Nanobody design against an eL8/eL30/eS12/Gadd45 domain protein

The target, a ribosomal protein eL8/eL30/eS12/Gadd45 domain-containing protein from Dethiosulfovibrio (possibly just one domain of it): MNVAELTEGRRFVGFKQVRRELLRGNVRKVFIAADADVLMIQEITHICSERGVPVETVDSMASLGRACVIDRGAATAALQRDDRC

The starting nanobody (VHH): QVQLQESGGGLVQAGGSLRLSCAASGRTSSISIMGWFRQAPGKEREFVAAINLRLGTTNYADSVKGRFTISRDNAKNTVYLQMNSLKPEDTAVYYCAAFELERGSPPITYWGQGTQVTVSS

Predicted structure:
């Protein structure tokens, strides 16, 4: 598990934000917690598959929240795609 | 690497009951969640019920709460869906699903071939 990437750039945290930015094409990688709601896991994984976005499982919402440096758990987080001209 | 086999579908009159079974085989030790989805003709596949195999917690779609119960047999890697008070709207192909959620890997979903449930009025 390599969540160090969450500390180095723009990121999105939480199901609504990650889903929105995935659909907008702004995401280059997704992390999802193994103890998240199965419907969230299924929906995020499906969108990632359709859009060719890699996804990685992390142990828990607590671990992912800590990696995002927030004071709560996170079901999912995403890395923003690089802006290239 | 994981195979799912559904059974128990069929034709039943409205108000009746059916029990679906799904047996998992292969490398099942990493399967974290098993559940059921259904798809009626011309509609998208929709969630029905799921059970977390470690915690035993269950989750249901609103449309089936109080009528359907998901359970498991720990000794056989088998999950069941007890469907009571069936309605014509429950008519669909029911698919078993298994979710592999390993740290550091992408989530993997395995699907069965489906079993037809038809509820006549």
């Amino acid at each position: 598990m390599n969540v160090a990437e969450l500390t180095e750039g723009r990121r999105f945290v939480g199901f609504k934000q990650v889903r929105r930015e995935l659909l907008r094409g702004n995401v280059r990688k997704v992390f999802i917690a193994a103890d998240a709601d199965v419907l969230m896991i299924q929906e995020i994984t499906h969108i990632c598959s359709e859009r060719g976005v890699p996804v990685e499982t992390v142990d828990s919402m607590a671990s992912l929240g800590r990696a995002c440096v927030i004071d709560r758990g996170a079901a999912t987080a995403a890395l923003q795609r690089d802006d290239r001209c | 690497q994981v195979q799912l086999q559904e059974s128990g579908g069929g034709l039943v009159q409205a108000g009746g009951s059916l029990r679906l079974s799904c047996a998992a085989s292969g490398r099942t030790s990493s399967i974290s969640i098993m559940g059921w989805f259904r798809q009626a003709p011309g509609k998208e596949r929709e969630f029905v019920a799921a059970i977390n195999l470690r915690l035993g917690t269950t989750n249901y779609a609103d449309s089936v709460k109080g009528r359907f119960t998901i359970s498991r047999d720990n000794a056989k890697n088998t999950v069941y869906l007890q469907m009571n008070s069936l309605k014509p709207e429950d008519t669909a192909v029911y698919y078993c699903a298994a979710f592999e959620l390993e740290r550091g890997s992408p989530p993997i979903t395995y699907w069965g071939q489906g079993t037809q449930v038809t509820v006549s009025s």

The target site comprises helix residues V38, L39, I41, Q42 and T45, strand residues I32, V55, E56 and T57, and loop residues A34, D35, A36 and D59. Binder residues I33 (CDR1), A50 (CDR2), F37 and F47 (framework) lie against the helix, while CDR3 runs from there to the strand and D59. Numbering is sequential along each chain and follows no antibody scheme.

All structures here are modeled, so every effect on binding is a prediction, not a measurement. Each trial makes replacements in the working design, the best binder so far, and is compared with it.

Trial 1, F99W/G104N/P107H, presumably makes the binder far inferior to the starting design. Originally, CDR3 residue F99 rests on target V38 and Q42, G104 hydrogen-bonds to the backbone of target T57, and P107 sits against target I32, I41 and V55. The variant has no reliable pose. Each new side chain is larger, so crowding is plausible, but no single replacement can be blamed.

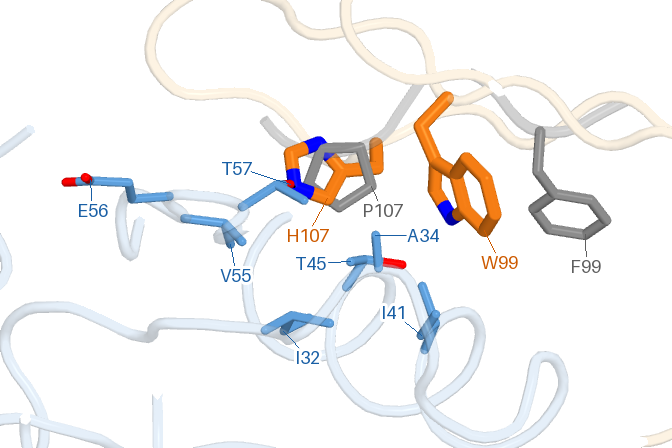
P107H and F99W near target I32, I41, T45 and V55, with old side chains in gray, new ones in orange and target residues in blue. In every panel, a dashed line is a polar contact in that particular model; the description keeps to bonds found in a majority of the models.

When S105P is introduced in trial 2, predicted binding is greatly weakened. Binder S105, in CDR3, hydrogen-bonds through its backbone to target T57, and with proline the model cannot place the binder dependably. Proline lacks a backbone NH and restricts the chain's angles, either of which could disrupt this pairing.

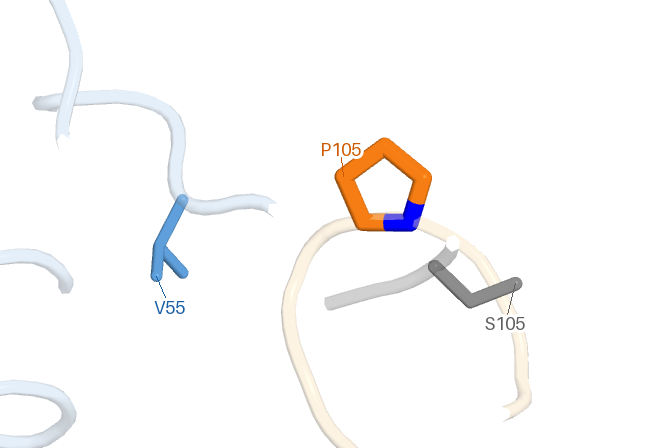
S105P near target V55, with the variant laid onto the earlier design's pose.

Incorporating G104T/S105G/P106L in trial 3 is expected to reduce affinity sharply. These replacements rewrite the stretch that pairs with target T57 and, through binder P106, leans on target V55. No trustworthy complex emerges. Removing a proline and shifting a glycine may change the loop's preferred shape.

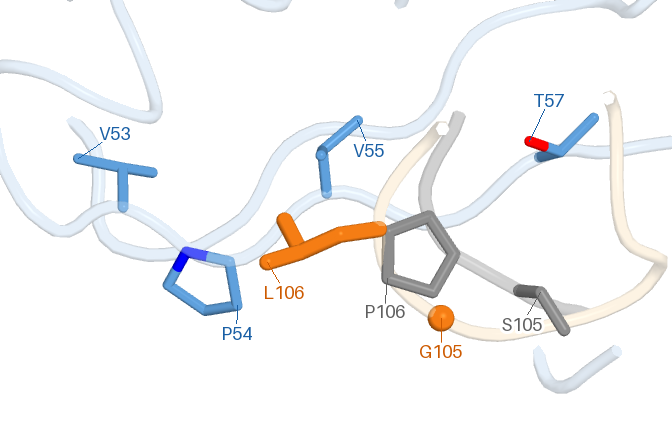
P106L and S105G near target P54, V55 and T57, with the variant superimposed on the earlier pose.

With R103K/G104Y/P106L in trial 4, modeled binding deteriorates severely. Binder R103, in CDR3, touches target M1 and forms a salt bridge with target D59. Lysine keeps the charge, but a large ring replaces the glycine beside it and binder P106 is again removed. The pose is too uncertain to show which change matters.

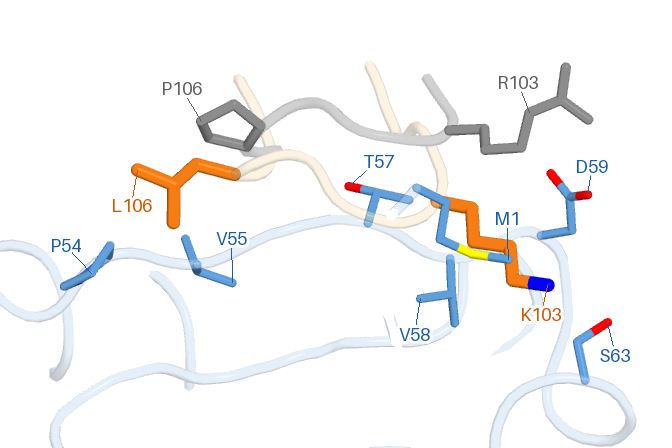
R103K and P106L near target M1, V55, T57 and D59, with the variant laid onto the earlier pose.

As a result of L101D in trial 5, predicted affinity decreases steeply. Binder L101, in CDR3, covers target A34 and I41, both nonpolar, and the aspartate variant finds no convincing pose. The likely cost is twofold: hydrophobic contact is lost, and a carboxylate would have to give up water with no charged partner in return.

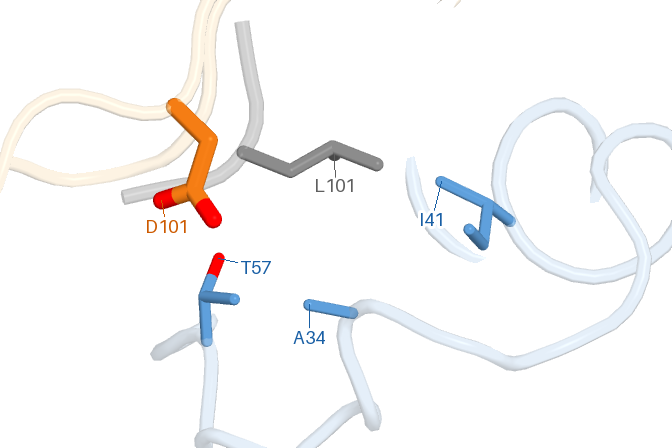
L101D near target A34, I41 and T57, with the variant superimposed on the earlier pose.

Computed affinity following R103K/G104Q/P106T in trial 6 turns out much lower. The same binder positions as in trial 4 are involved, originally contacting target D59, T57 and V55, and the binding geometry is again unresolved. A slimmer side chain at 104 and a polar one at 106 do not rescue the combination.

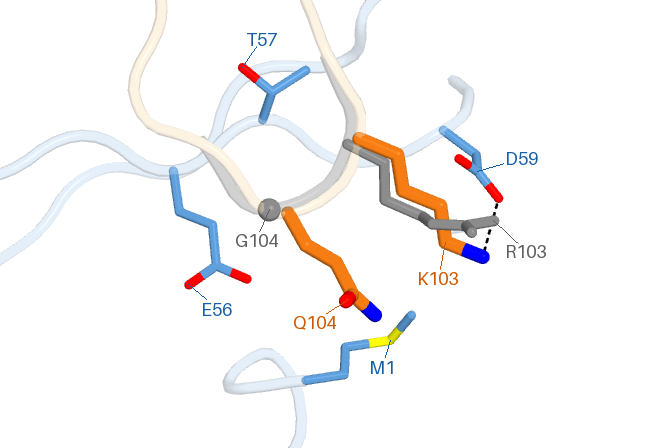
R103K and G104Q near target M1, E56, T57 and D59.

Trial 7, G56D/E102V, presumably makes the binder superior to the working design. Binder position 56, in CDR2, has no persistent target contact as either glycine or aspartate, and position 102, in CDR3, only grazes target T57 before and after. The contacts do not explain the gain, and neither replacement is tested alone. Both are carried forward.

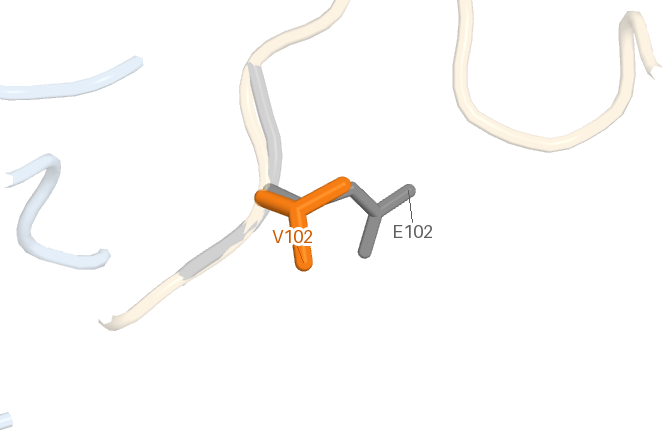
E102V, with no target residue close enough to be drawn.

When V102P/G104N is introduced in trial 8, predicted binding is much weaker. Binder V102 only brushes target T57, whereas G104 hydrogen-bonds to its backbone. The variant cannot be placed with confidence. Adding a proline and removing a glycine both narrow the shapes open to CDR3, perhaps excluding the one that fits.

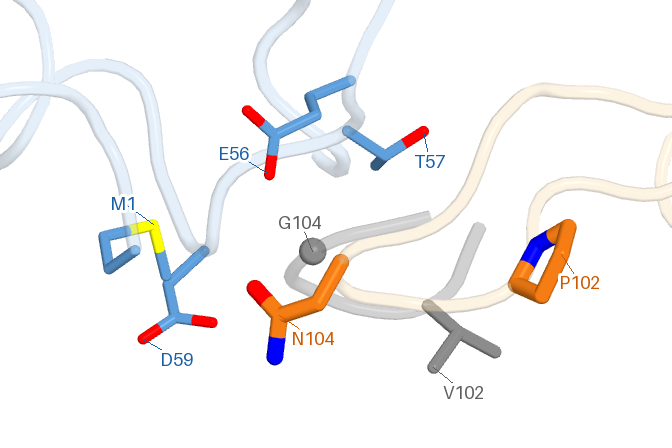
G104N and V102P near target M1, E56, T57 and D59.

Incorporating I33N/G104V/S105A in trial 9 is expected to reduce affinity greatly. Binder I33 makes a nonpolar contact with target V38, to which asparagine is less suited, and the other replacements alter the residues paired with target T57. With no reliable pose, the effects at the helix and the strand cannot be separated.

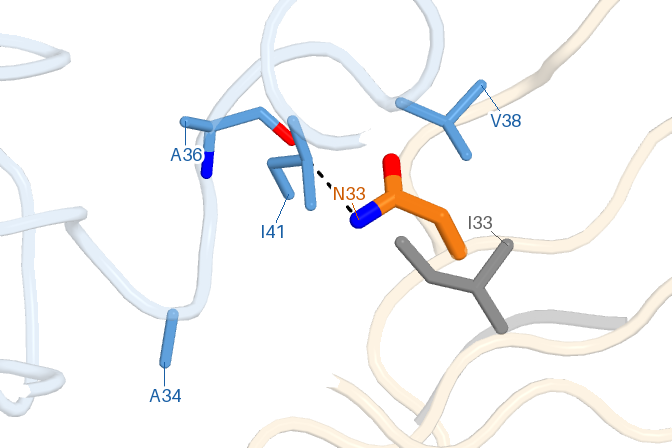
I33N near target A34, A36, V38 and I41.

With G104D in trial 10, modeled binding deteriorates. The backbone hydrogen bond to target T57 survives, but the new carboxylate lies close to the like-charged target E56, and binder P107 loses contact with target I41. Repulsion probably contributes. Since the variants with uncharged replacements here also rank lower, any side chain may be awkward at 104, although those variants all carry other changes.

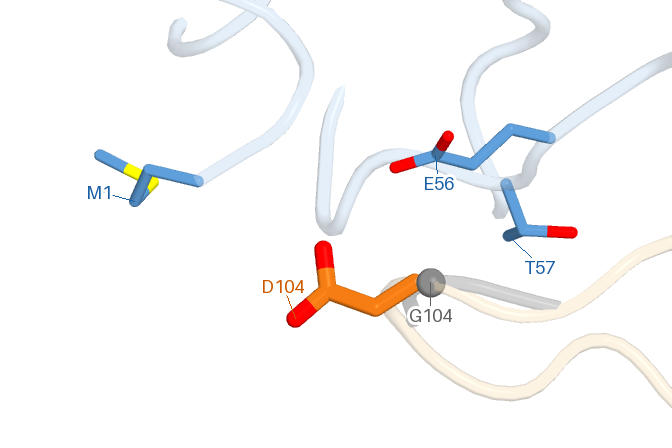
G104D near target M1, E56 and T57.

As a result of I33L/F99R in trial 11, predicted affinity decreases sharply. In the working design, binder I33 and F99 both lie against target V38, while the variant has no dependable pose. Leucine changes the shape of one nonpolar contact and arginine brings charge to the other. Arginine looks the harsher change, but it is not tested separately.

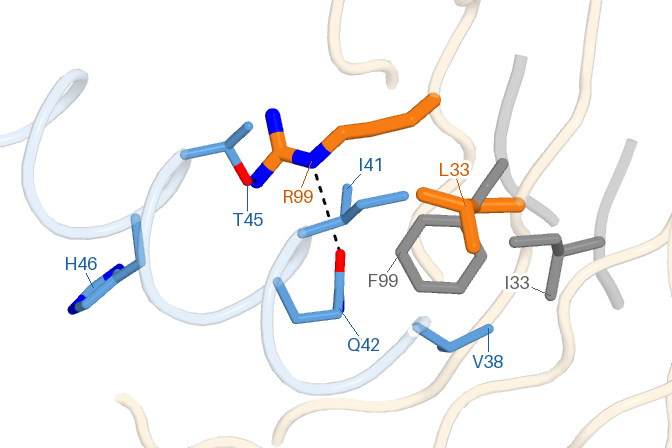
F99R and I33L near target V38, I41, Q42 and T45.

Computed affinity following V102L/P106I in trial 12 turns out far lower. Old and new residues alike only skim the target, position 102 at T57 and position 106 at V55 and T57. The visible difference is next door, where binder P107 loses its packing against target I32 and I41. This suggests that lightly contacting residues can matter by positioning their neighbors.

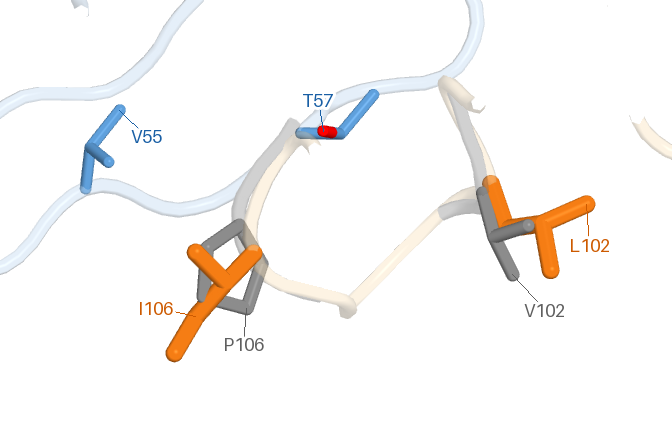
P106I and V102L near target V55 and T57.

Trial 13, P107M, presumably makes the binder far inferior to the working design. Binder P107 fits against the nonpolar cluster of target I32, I41 and V55, and methionine leaves no credible pose. As methionine is also hydrophobic, the site probably depends on proline's compact shape or backbone rigidity, which would fit the histidine variant of trial 1 too.

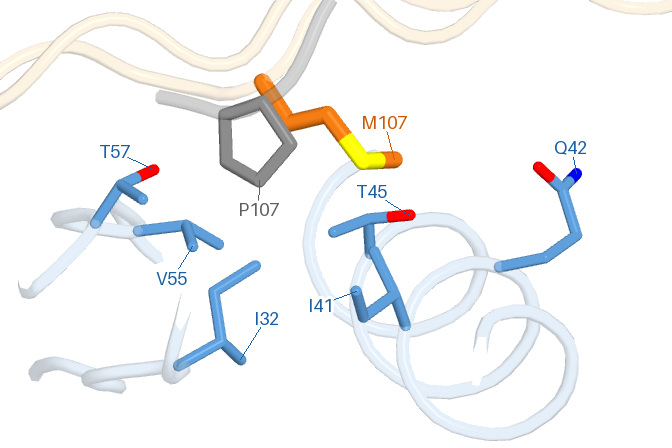
P107M near target I32, I41, T45 and V55.

When R103S is introduced in trial 14, predicted binding is left essentially unchanged. Serine still touches target D59, but the salt bridge is gone, as is the contact between binder P107 and target I41. The charge pair apparently contributes little, as is common where water competes for it. The working design keeps R103.

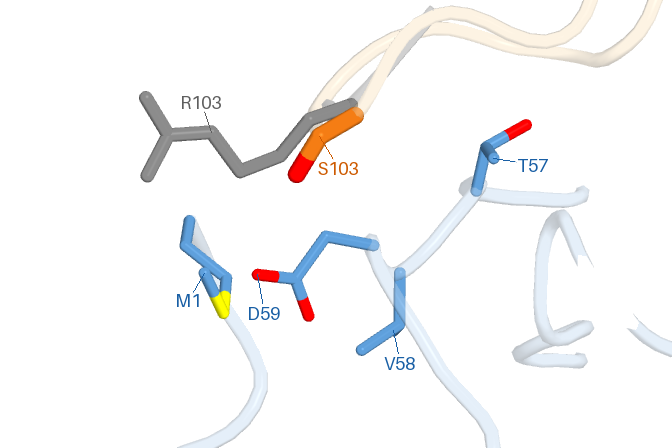
R103S near target M1, T57, V58 and D59.

Incorporating N52R in trial 15 is expected to boost affinity. Binder N52, in CDR2, has no lasting contact with the target. Arginine reaches the target loop, hydrogen-bonding to the backbone of A34 and A36 and lying against D35. Its length and hydrogen-bond donors suit backbone carbonyls, which likely explains the gain from this single replacement. R52 joins the working design.

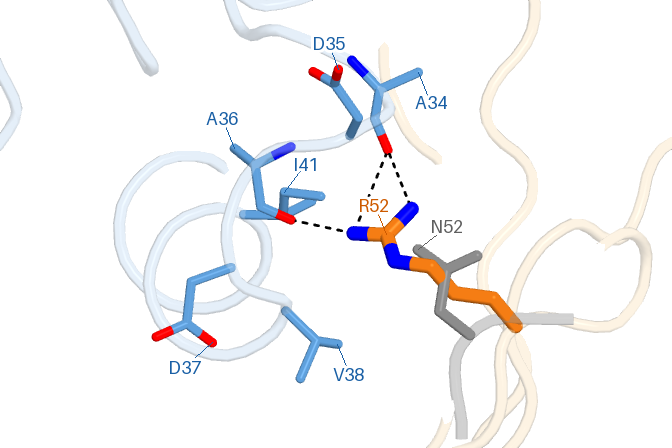
N52R near target A34, D35, A36 and D37.

With R52V/R103P/S105R in trial 16, modeled binding deteriorates severely. Valine at 52 gives up the contacts with target A34, D35 and A36. Binder P103 touches target D59 without a salt bridge, R105 retains the backbone bonds to target T57, and P107 loses contact with target I32. Losing the arginine at 52 is a plausible cause, though this trial does not isolate it.

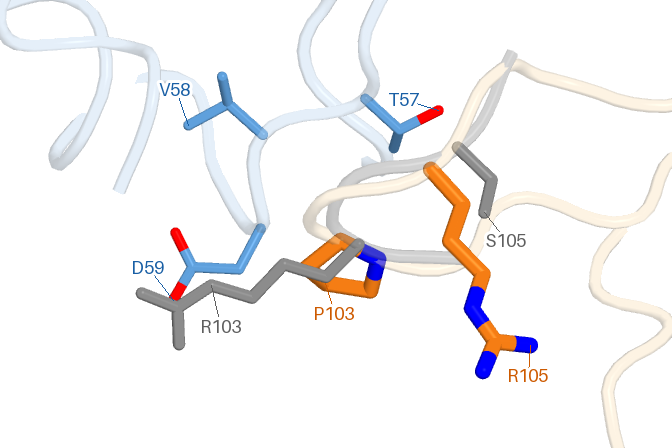
S105R and R103P near target T57, V58 and D59.

As a result of R103P/S105R/T109I in trial 17, predicted affinity increases. Binder P103 and R105 behave as in trial 16, but R52 is retained. In CDR3, T109 has no stable target contact, whereas isoleucine settles against Q42 and T45 on the target helix. Binder F99 also gains contact with target I41, and framework W111 with target Q42. Broader coverage of the helix may explain the improvement, though the replacements share the credit and are carried forward together.

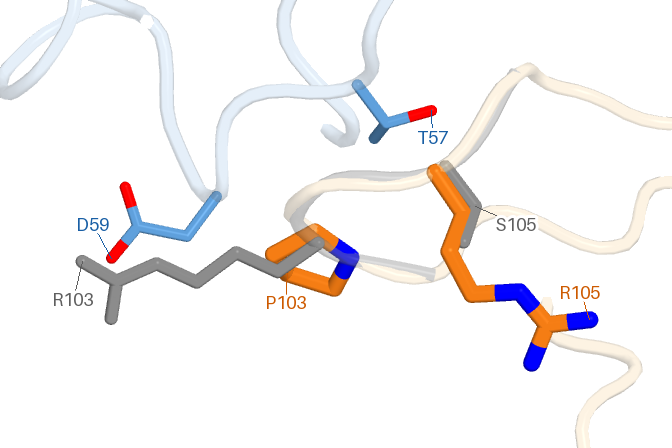
S105R and R103P near target T57 and D59.

The best design overall carries N52R/G56D/E102V/R103P/S105R/T109I. It has a confidently modeled interface and is predicted to bind far better than the starting nanobody.

Its sequence: QVQLQESGGGLVQAGGSLRLSCAASGRTSSISIMGWFRQAPGKEREFVAAIRLRLDTTNYADSVKGRFTISRDNAKNTVYLQMNSLKPEDTAVYYCAAFELVPGRPPIIYWGQGTQVTVSS

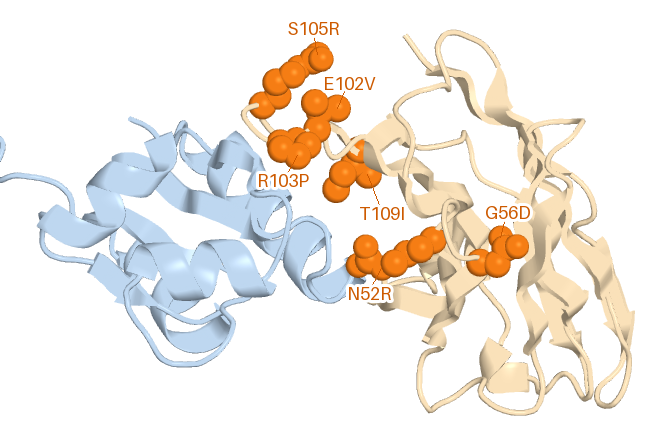
The whole final complex, with the target in pale blue, the binder in pale orange and side chains that differ from the start as orange spheres.

The predictions favor nonpolar coverage of the target helix and its surroundings. Binder I33, F47, A50 and F99 gather around target V38, while F37, I109 and W111 lie against target Q42. Leucine at binder position 101 suits target A34 and I41, and a compact proline at 107 suits target I32 and V55. At 52, the predictions favor arginine, a long hydrogen-bond donor that reaches the backbone of target A34 and A36.

Along the strand, they favor backbone pairing with target T57, using glycine at binder position 104 and a residue such as serine or arginine at 105, with P106 retained. A salt bridge to target D59 appears dispensable. The clearest things to avoid are acidic side chains at binder positions 101 and 104, proline at 105, and a long, flexible side chain at 107.